# Reading the TsaE interface, one swap at a time

The target is TsaE, the tRNA threonylcarbamoyladenosine biosynthesis protein, from Leptospira. The binder is an antibody Fv with a heavy chain (HC) and a light chain (LC), each numbered sequentially from its first residue.

Target sequence: MIKNFVSVPLGKIKPILSALNQNIDNLLSEKKFPCILFSGDLGAGKTTFIRKWMDSRDSGELVNSPTFALHNLYDLNDIPVHHFDLYRIKDISELFELGFDEIWGKEGISLIEWWEIAESMLPKEGRLYLNIEHDTLETRNYTLETSA

Starting binder, both chains: VH: EVQLQQSGPELVQPGASVKISCKTSGYGVFNNKKHWVKQSHGKSLEWIGGIIIQAEQTSYKQSFKDKATLTVDKSSSTAYMELNSLTSEDSAVYYCATTFLSYWGQGTLVTVSA VL: DILLTQSPAILSVSPGERVSFSCRASQSVRDNLHWFQQRINGSPRLLIEYATDLLSGIPSRFSGSGSGTDFTLTINSVESEDIADYYCQQSFSITRTFGSGTKLEIK

Co-folded model of the target and the binder:
């Protein structure tokens, strides 16, 4: 299933958040652990989207980019939310050493930026793909895909 | 359905360069990354490298770092591989493939004449 | 690089026979081992991902097993369309590697 949201003003992402949350809630109800796989241009607003998504689920957490830390942990009403940025990863073995394979698809909700770098480590179930592309300075294009 | 169309066969002289194209049709996550693979006659498949289309970020097998250059034209959904300083050992079929190696192009035969 | 050793190099069987292809990794690749089919003059075709998971559209006579270092592809009852080379491939590292392949022939 693929849903496209074209020329979306930065402040009008509620339809995208709603579609994403419906898919997340369905997976959680099936006792699966969602992996939201973010792609798109540098600076397209992935971390800002994640902040707004956390707000949509009534989280008070401060969301920061994990580019250097690789992994930030947030609390979402007693559900751990693991936020990853793989942009700087040069060797997948580092990810296994850090135990990321023990988190992805096995605990809480995982938000993974630049997942393509570690495509081979992704769990086969629970994948939600979200692509964010520039459109204009004030708009973005979003694509939500749920089977790959 | 995702389909990859590669440019046609190349007959080139030693020392020359060649640029192979790979155009992907269809939409979705498979278009996020392109892999390139070499297959010499009678030999196994050898991964060359990959490119994440939106970031234009490349990774290469060490032995191909000075041989291959991966690029992309985002507007046409076309990935390219350039091979430089060709020798007879570069004669092979070259494949492009999508994210997860799920879909493959038809292959491009490169022949470096003696 | 992670070395994948396939054996035997050639399997020659009669139609309807069960056949198994072996792939051994030089180090553990957990379940990040995949199987490809390549018919003569064709492109590689992904059959099985993550050691055991059959792709949609692949005949159920194909199956995969193993983890860690030892992996097996099995064709339960060989058909003439299965004449091909079969490769294992690991994705445990960024640098993917393929096995040397096993050629399936029909007597």
């Amino acid at each position: 299933m693929i849903k496209n949201f074209v020329s979306v003003p930065l402040g009008k992402i509620k339809p995208i958040l709603s579609a994403l949350n419906q898919n997340i809630d369905n997976l959680l109800s099936e006792k699966k652990f969602p992996c939201i796989l973010f792609s798109g241009d540098l600076g397209a607003g992935k971390t800002t989207f994640i902040r707004k998504w956390m707000d949509s689920r009534d989280s008070g957490e401060l969301v920061n980019s994990p580019t250097f830390a690789l992994h930030n942990l947030y609390d979402l009403n007693d559900i751990p939310v693991h936020h990853f940025d793989l942009y700087r990863i040069k060797d997948i073995s580092e990810l296994f050493e850090l135990g990321f394979d023990e988190i992805w698809g096995k605990e809480g909700i995982s938000l993974i930026e630049w997942w393509e770098i570690a495509e081979s480590m992704l769990p086969k179930e629970g994948r939600l793909y979200l692509n964010i592309e520039h459109d204009t300075l004030e708009t973005r294009n979003y694509t939500l895909e749920t089977s790959a | 359905e995702v389909q990859l169309q590669q440019s046609g066969p190349e007959l080139v002289q030693p020392g020359a360069s060649v640029k192979i194209s790979c155009k992907t049709s269809g939409y979705g996550v498979f278009n996020n990354k392109k892999h390139w693979v070499k297959q010499s006659h009678g030999k196994s498949l050898e991964w060359i490298g990959g490119i994440i289309i939106q970031a234009e970020q490349t990774s290469y097998k060490q032995s191909f770092k000075d041989k291959a250059t991966l690029t992309v034209d985002k507007s046409s959904s076309t990935a390219y591989m350039e091979l430089n300083s060709l020798t007879s050992e570069d004669s092979a079929v070259y494949y492009c493939a999508t994210t997860f190696l799920s879909y493959w192009g038809q292959g491009t035969l490169v022949t470096v004449s003696a | 690089d992670i070395l994948l050793t396939q054996s035997p190099a050639i399997l020659s069987v009669s139609p309807g026979e069960r056949v198994s292809f072996s792939c051994r990794a030089s180090q553990s690749v957990r379940d990040n081992l995949h199987w490809f089919q390549q018919r003569i003059n064709g492109s590689p075709r992904l059959l099985i991902e993550y050691a055991t998971d059959l792709l949609s559209g692949i005949p159920s006579r194909f199956s995969g097993s193993g983890s860690g270092t030892d992996f097996t592809l099995t064709i339960n009852s060989v058909e003439s369309e299965d004449i091909a080379d079969y490769y294992c491939q690991q994705s445990f590292s960024i640098t993917r590697t393929f096995g040397s392949g096993t050629k399936l022939e029909i007597k």

Which part of the target does the binder face? Mostly a helical patch around W115, E116 and E119, bordered by strand residues such as Y129 and E145. In the starting model, HC K33 forms a salt bridge with target E119, and HC F100 lies against W115. LC R30 and D53 form salt bridges with target D101 and K124. Structures and outcomes alike are computed, by scoring interfaces that a model generated, and nothing here is measured.

## The first heavy-chain loop and the light-chain edge

What does G to Q at position 28 of HC do to the predicted strength of the complex? It weakens it, by a wide margin, so the starting design remains the running best. G28 sits in the first HC loop and only grazes target I2 and E145. The model finds no reliable placement for Q28. Glycine has no side chain, so the likely problem is the added bulk.

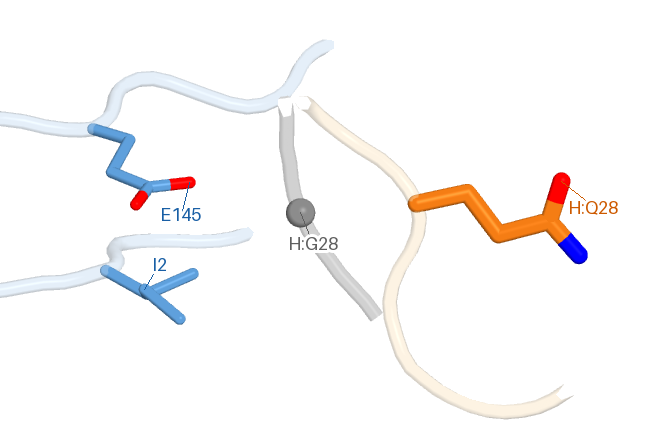
HC G28Q with target I2 and E145; the old side chain is gray, the new one orange and the target's residues blue. Here and below, any dashes link polar atoms that lie close in one sampled model; the discussion ignores those that don't recur across predictions.

Pick the right word for the predicted binding of the I to V variant at position 94 of LC: stronger or weaker? Neither; about equal, and the running best is unchanged. I94, in the third LC loop, rests on target D91 and I92. The shorter V94 keeps I92 but loses D91. Both side chains are nonpolar, and this edge seems to tolerate the small loss.

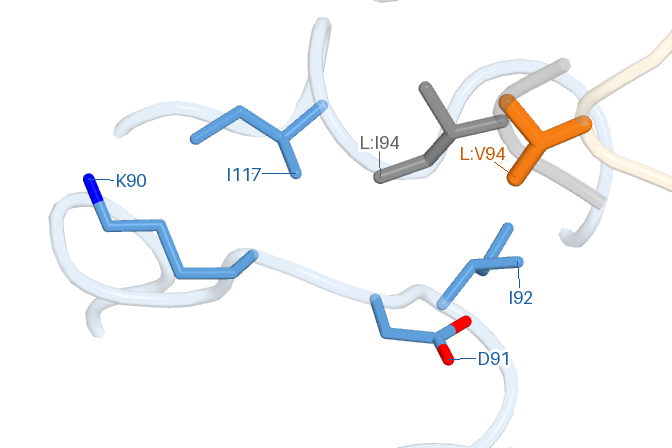
LC I94V with target K90, D91, I92 and I117.

## The first and third heavy-chain loops

Could Y to R at position 27, T to G at 99 and F to V at 100, all in HC, boost the binder's predicted affinity? No, they likely reduce it greatly, and none is kept. Y27 touches target I2 and T143 and hydrogen-bonds to N4 and T143. T99 leans on W115, while F100 covers W115, E119, L122 and R127. None of the three replacements settles into a trusted position. Losing the aromatic ring at 100 may contribute, but the swaps came together and can't be separated.

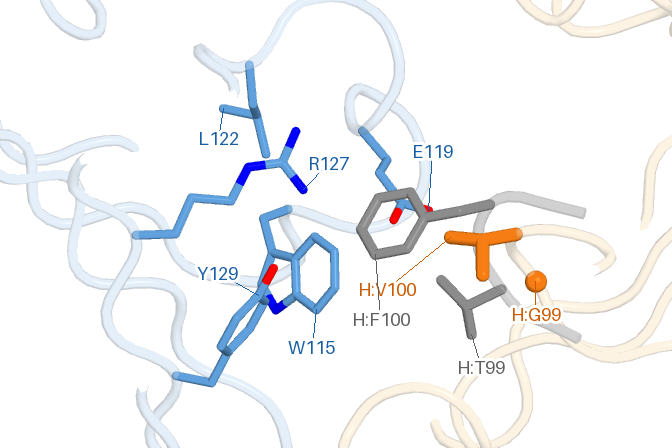
HC T99G and F100V with target W115, E119, L122, R127 and Y129.

What do N to H at position 32, T to K at 99 and F to W at 100, all in HC, do to the predicted strength of the complex? They weaken it severely, and the running best stands. N32 hydrogen-bonds to target S39 and E116, beside the W115 surface that T99 and F100 share. The model places none of the new side chains with confidence. This trio alone can't show which swap does the harm.

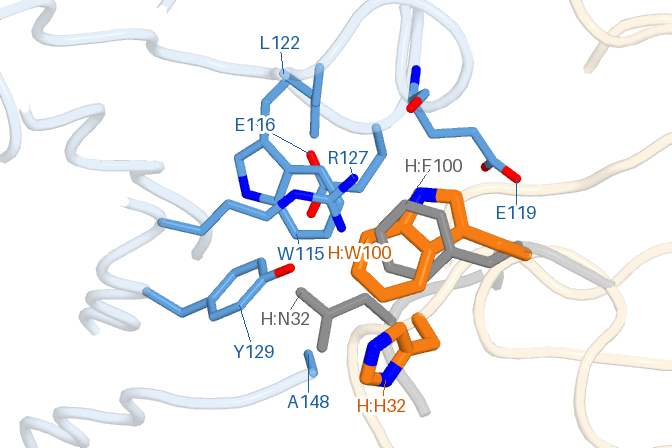
HC N32H and F100W, laid onto the earlier design's pose, with target W115, E116, E119, L122, R127, Y129 and A148.

## The second heavy-chain loop

Pick the right word for the predicted binding of the Q to I variant at position 57 of HC: stronger or weaker? Stronger, and I57 is carried forward in the new running best. Q57 hydrogen-bonds to the backbone of target Y87 and touches I117. I57 gives up both contacts and lies against Y87 instead. A nonpolar side chain probably suits that aromatic neighbor better than a polar one.

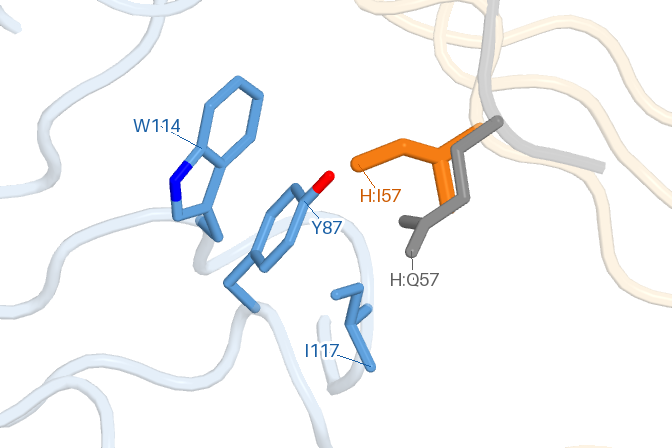
HC Q57I with target Y87, W114 and I117.

Could I to P at position 52 of HC boost the binder's predicted affinity? No, it likely reduces it sharply, so I52 stays. In the starting model I52 lies against target E116 and I117. P52 has no dependable modelled position. Proline is also nonpolar, so its smaller, more rigid shape is the likelier problem.

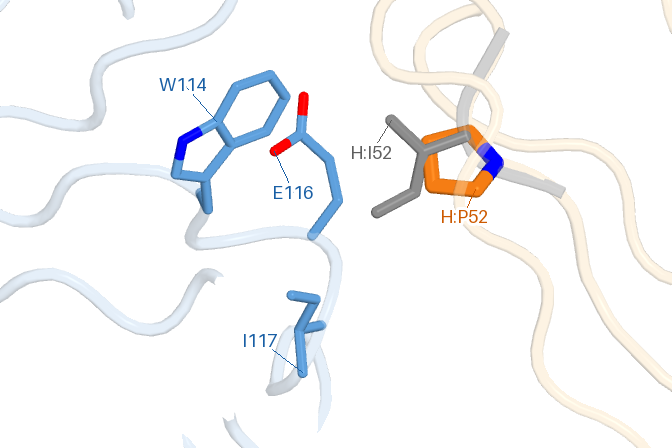
HC I52P, laid onto the earlier design's pose, with target W114, E116 and I117.

## Around W115 and the two glutamates

What does N to L at position 32 of HC do to the predicted strength of the complex? It weakens it by a large margin, and N32 is retained. N32 hydrogen-bonds to target S39 and E116. Leucine's side chain can't form hydrogen bonds, which probably matters here, and the model can't place L32 with confidence.

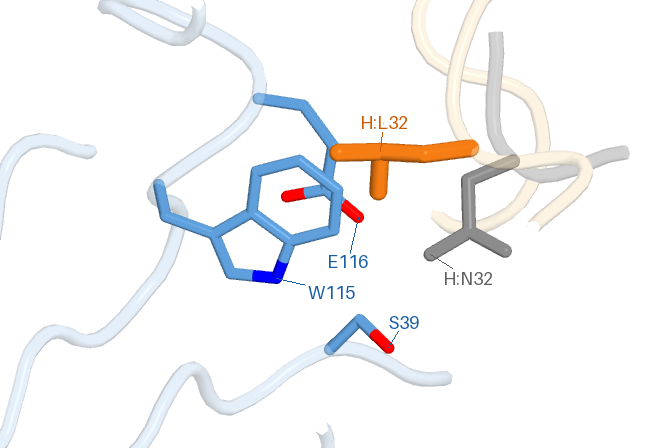
HC N32L, laid onto the earlier design's pose, with target S39, W115 and E116.

Pick the right word for the predicted binding of the T to F variant at position 99 of HC: stronger or weaker? Weaker, and by a lot; the running best keeps T99. This third-loop residue touches target W115. An aromatic partner for tryptophan sounds appealing, yet F99 gets no trustworthy position. The ring is probably too bulky for this spot.

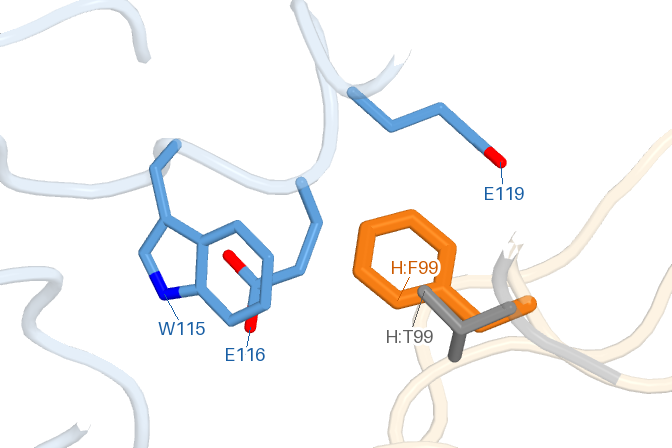
HC T99F with target W115, E116 and E119.

Could V to F at position 29 of HC boost the binder's predicted affinity? No, it likely reduces it, though less drastically than the previous swap, and V29 stays. V29 touches target W115, Y129 and E145, and its backbone hydrogen-bonds to E145. F29 shows the same contacts, so they don't explain the loss. The larger ring may simply fit less comfortably.

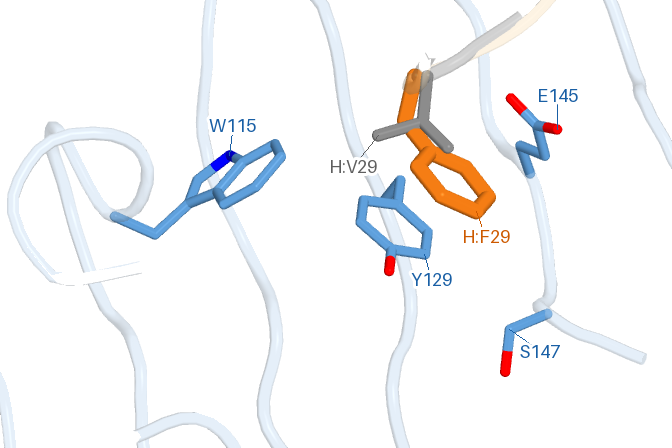
HC V29F with target W115, Y129, E145 and S147.

What does K to R at position 33 of HC do to the predicted strength of the complex? It weakens it heavily, and K33 is kept. The lysine side chain hydrogen-bonds to the backbone of target E116 and forms a salt bridge with E119. Arginine carries the same positive charge, but the model is unsure where R33 goes. Charge alone seems insufficient; side-chain size and shape probably matter too.

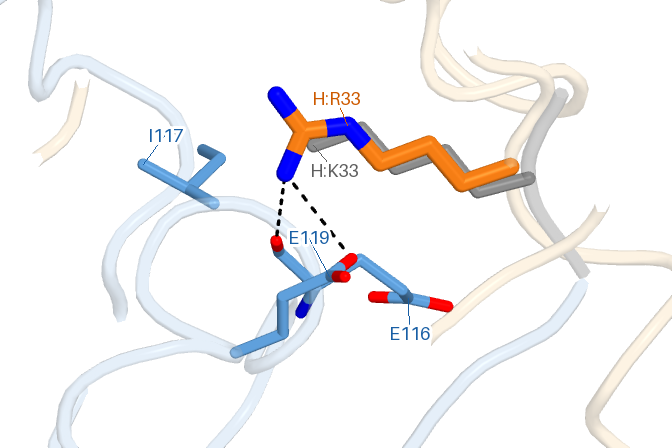
HC K33R with target E116, I117 and E119.

Pick the right word for the predicted binding of the F to L variant at position 100 of HC: stronger or weaker? Much weaker, so the running best still has F100. F100 covers target W115, E119, L122 and R127, and its backbone hydrogen-bonds to E119. L100 is nonpolar too, but it has no ring and no confident placement. Aromaticity is probably part of what this position supplies.

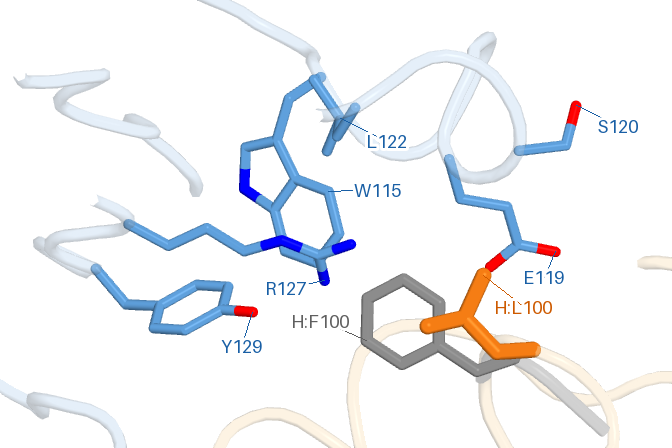
HC F100L with target W115, E119, S120, L122, R127 and Y129.

Could F to W at position 100 of HC, this time alone, boost the binder's predicted affinity? Yes, it likely does, and W100 joins I57 in the new running best. W100 loses the contacts with target L122 and R127 but keeps W115 and E119 and adds Y129. Its backbone still hydrogen-bonds to E119, and its side chain now hydrogen-bonds to the E119 backbone. A large aromatic side chain that can also hydrogen-bond seems well matched here. In the earlier trio, then, the harm more likely came from H32, K99 or both.

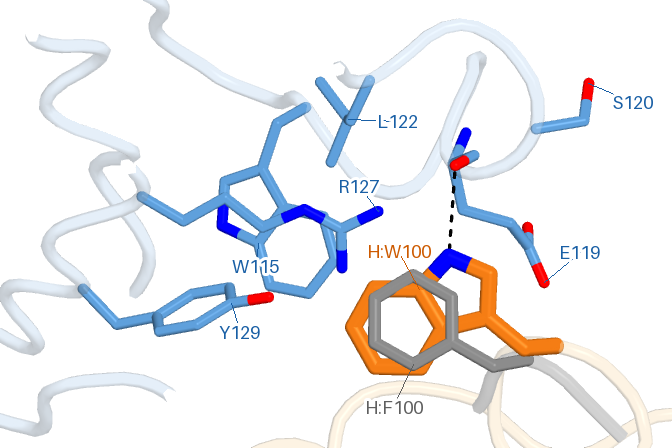
HC F100W with target W115, E119, S120, L122, R127 and Y129.

What does N to K at position 32 of HC do to the predicted strength of the complex? It weakens it, and N32 stays. K32 touches target W115 and hydrogen-bonds to N131, but the hydrogen bonds to S39 and E116 are gone. The new contacts probably don't make up for the lost ones.

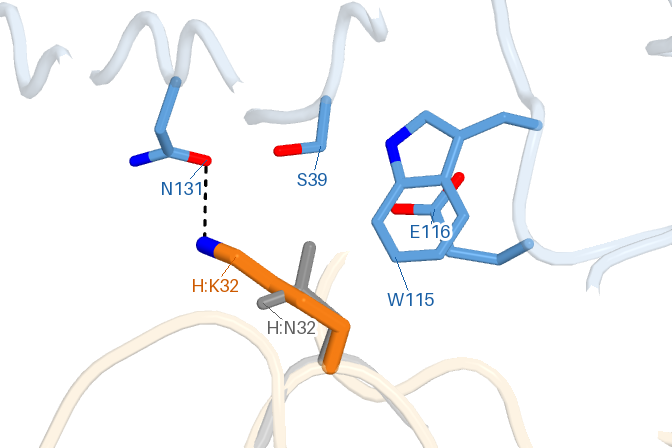
HC N32K with target S39, W115, E116 and N131.

Pick the right word for the predicted binding of the T to H variant at position 99 of HC: stronger or weaker? Far weaker, so T99 remains. H99 touches target W115 and E116 and hydrogen-bonds to E119, which looks like a gain. Meanwhile HC K33 loses its contacts with E116 and E119, and HC H35 its hydrogen bond to E119. The bulkier histidine probably disturbs these neighbors.

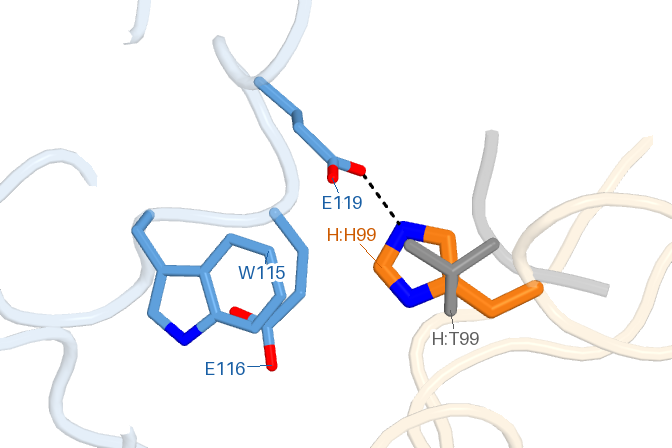
HC T99H with target W115, E116 and E119.

## The third loops of both chains

Could T to V at position 99 of HC, with I to M at 94 and R to G at 96 of LC, boost the binder's predicted affinity? Yes, they likely do, and all three enter the new running best. V99 keeps T99's contacts with target W115 and E119. M94 only grazes K90, D91 and I92, and G96 gives up R96's salt bridge with E119. The contacts don't explain the gain, and the swaps can't be credited separately.

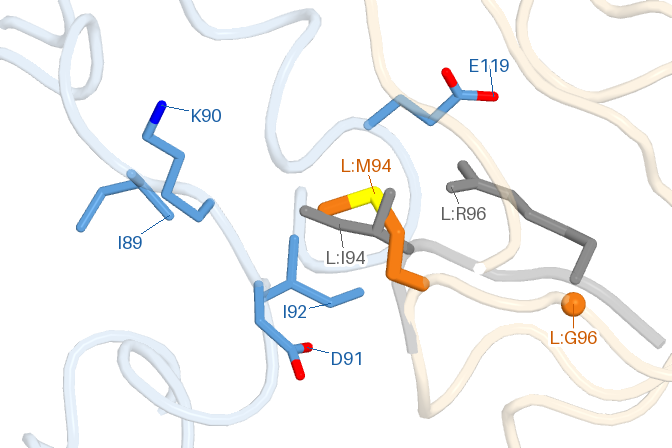
LC I94M and R96G with target I89, K90, D91, I92 and E119.

## Back across the heavy-chain loops

What do I to N at position 52 and Q to N at 54 of HC, with F to Y at 92 of LC, do to the predicted strength of the complex? They weaken it greatly, and none is kept. I52 touches target E116, Q54 hydrogen-bonds to D41 and E133, and LC F92 lies against F96. All three replacements lack a confident position. Polar N52 may be a poor stand-in for nonpolar I52, but the shares of blame are unknown.

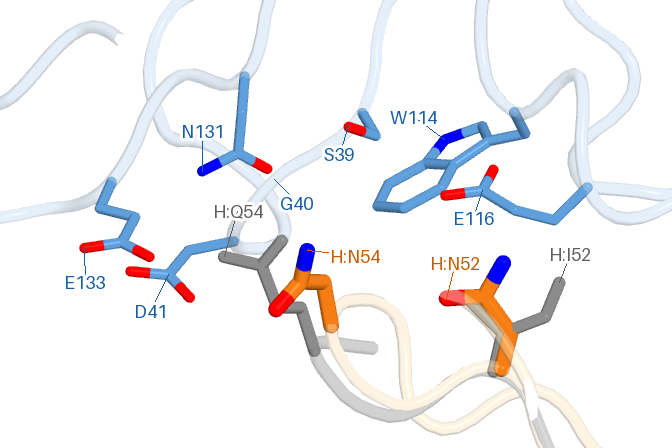
HC I52N and Q54N, laid onto the earlier design's pose, with target S39, G40, D41, W114, E116, N131 and E133.

Pick the right word for the predicted binding of the N to D variant at position 32 of HC: stronger or weaker? Much weaker, and N32 stays. The modelled binder shifts to a different pose, where D32 only brushes target S18 and N21. Aspartate's negative charge would probably be repelled by E116, the partner N32 normally meets.

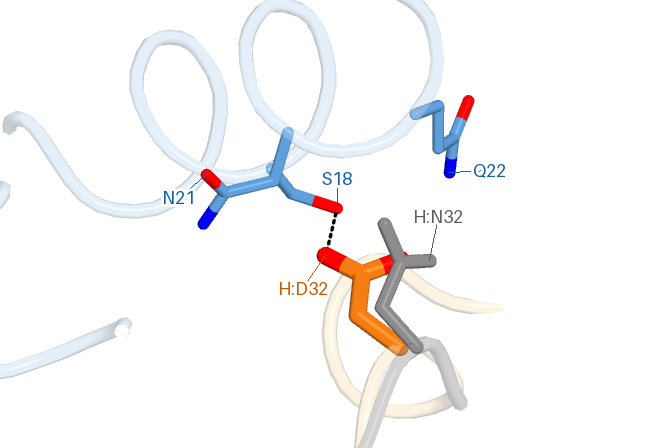
HC N32D, with the old binder laid onto the new pose, and target S18, N21 and Q22.

The overall best is therefore the running best with I57, V99 and W100 in HC and M94 and G96 in LC. It is predicted to bind far more strongly than the starting design, through a confidently modelled interface.

Final binder, both chains: VH: EVQLQQSGPELVQPGASVKISCKTSGYGVFNNKKHWVKQSHGKSLEWIGGIIIQAEITSYKQSFKDKATLTVDKSSSTAYMELNSLTSEDSAVYYCATVWLSYWGQGTLVTVSA VL: DILLTQSPAILSVSPGERVSFSCRASQSVRDNLHWFQQRINGSPRLLIEYATDLLSGIPSRFSGSGSGTDFTLTINSVESEDIADYYCQQSFSMTGTFGSGTKLEIK

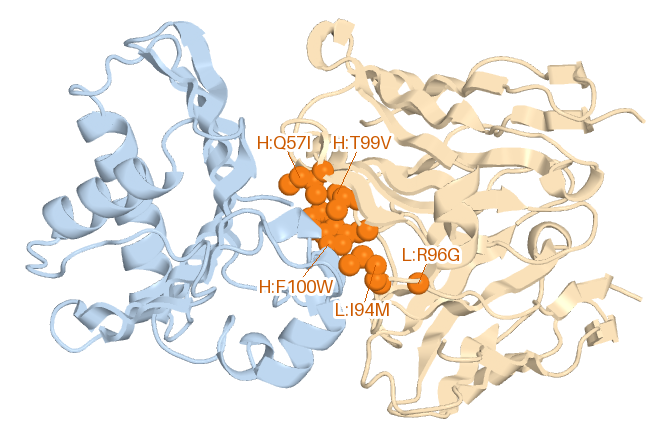
The whole final complex, with the target pale blue, the binder pale orange, and the side chains that differ from the start as orange spheres.

## What this target wants from a binder

Which positions carry the interface? The predictions favor a heavy-chain core around target W115, E116 and E119. HC position 100 wants a large aromatic side chain: W improves on F, while L fails. Position 33 favors lysine, since even arginine fails. Position 32 favors asparagine: L, K and D each weaken the predicted binding, and H fails in a group.

Where should side chains stay modest? At HC 99, F and H each cost a lot. V is accepted within a winning group, so its own effect is unproven. V29 is better left alone than enlarged to F, and G28 is better left without a side chain.

What suits the second heavy loop? Nonpolar isoleucine at 57, against target Y87, is favored over glutamine. Isoleucine at 52 is also worth keeping: P fails alone, and N fails in a group.

What about the light chain? Position 94 looks forgiving, and the salt bridge from R96 appears dispensable, at least alongside V99 and M94. R30 and D53 keep their salt bridges with target D101 and K124 in the final model, but neither was varied, so their importance is untested.

What should be avoided? The predictions warn against negative charge at HC 32, extra bulk at HC 28 and 99, and loss of the aromatic ring at HC 100. They also caution against judging a swap by its contact count: H99 gains a hydrogen bond and fares badly, while I57 loses one and fares well.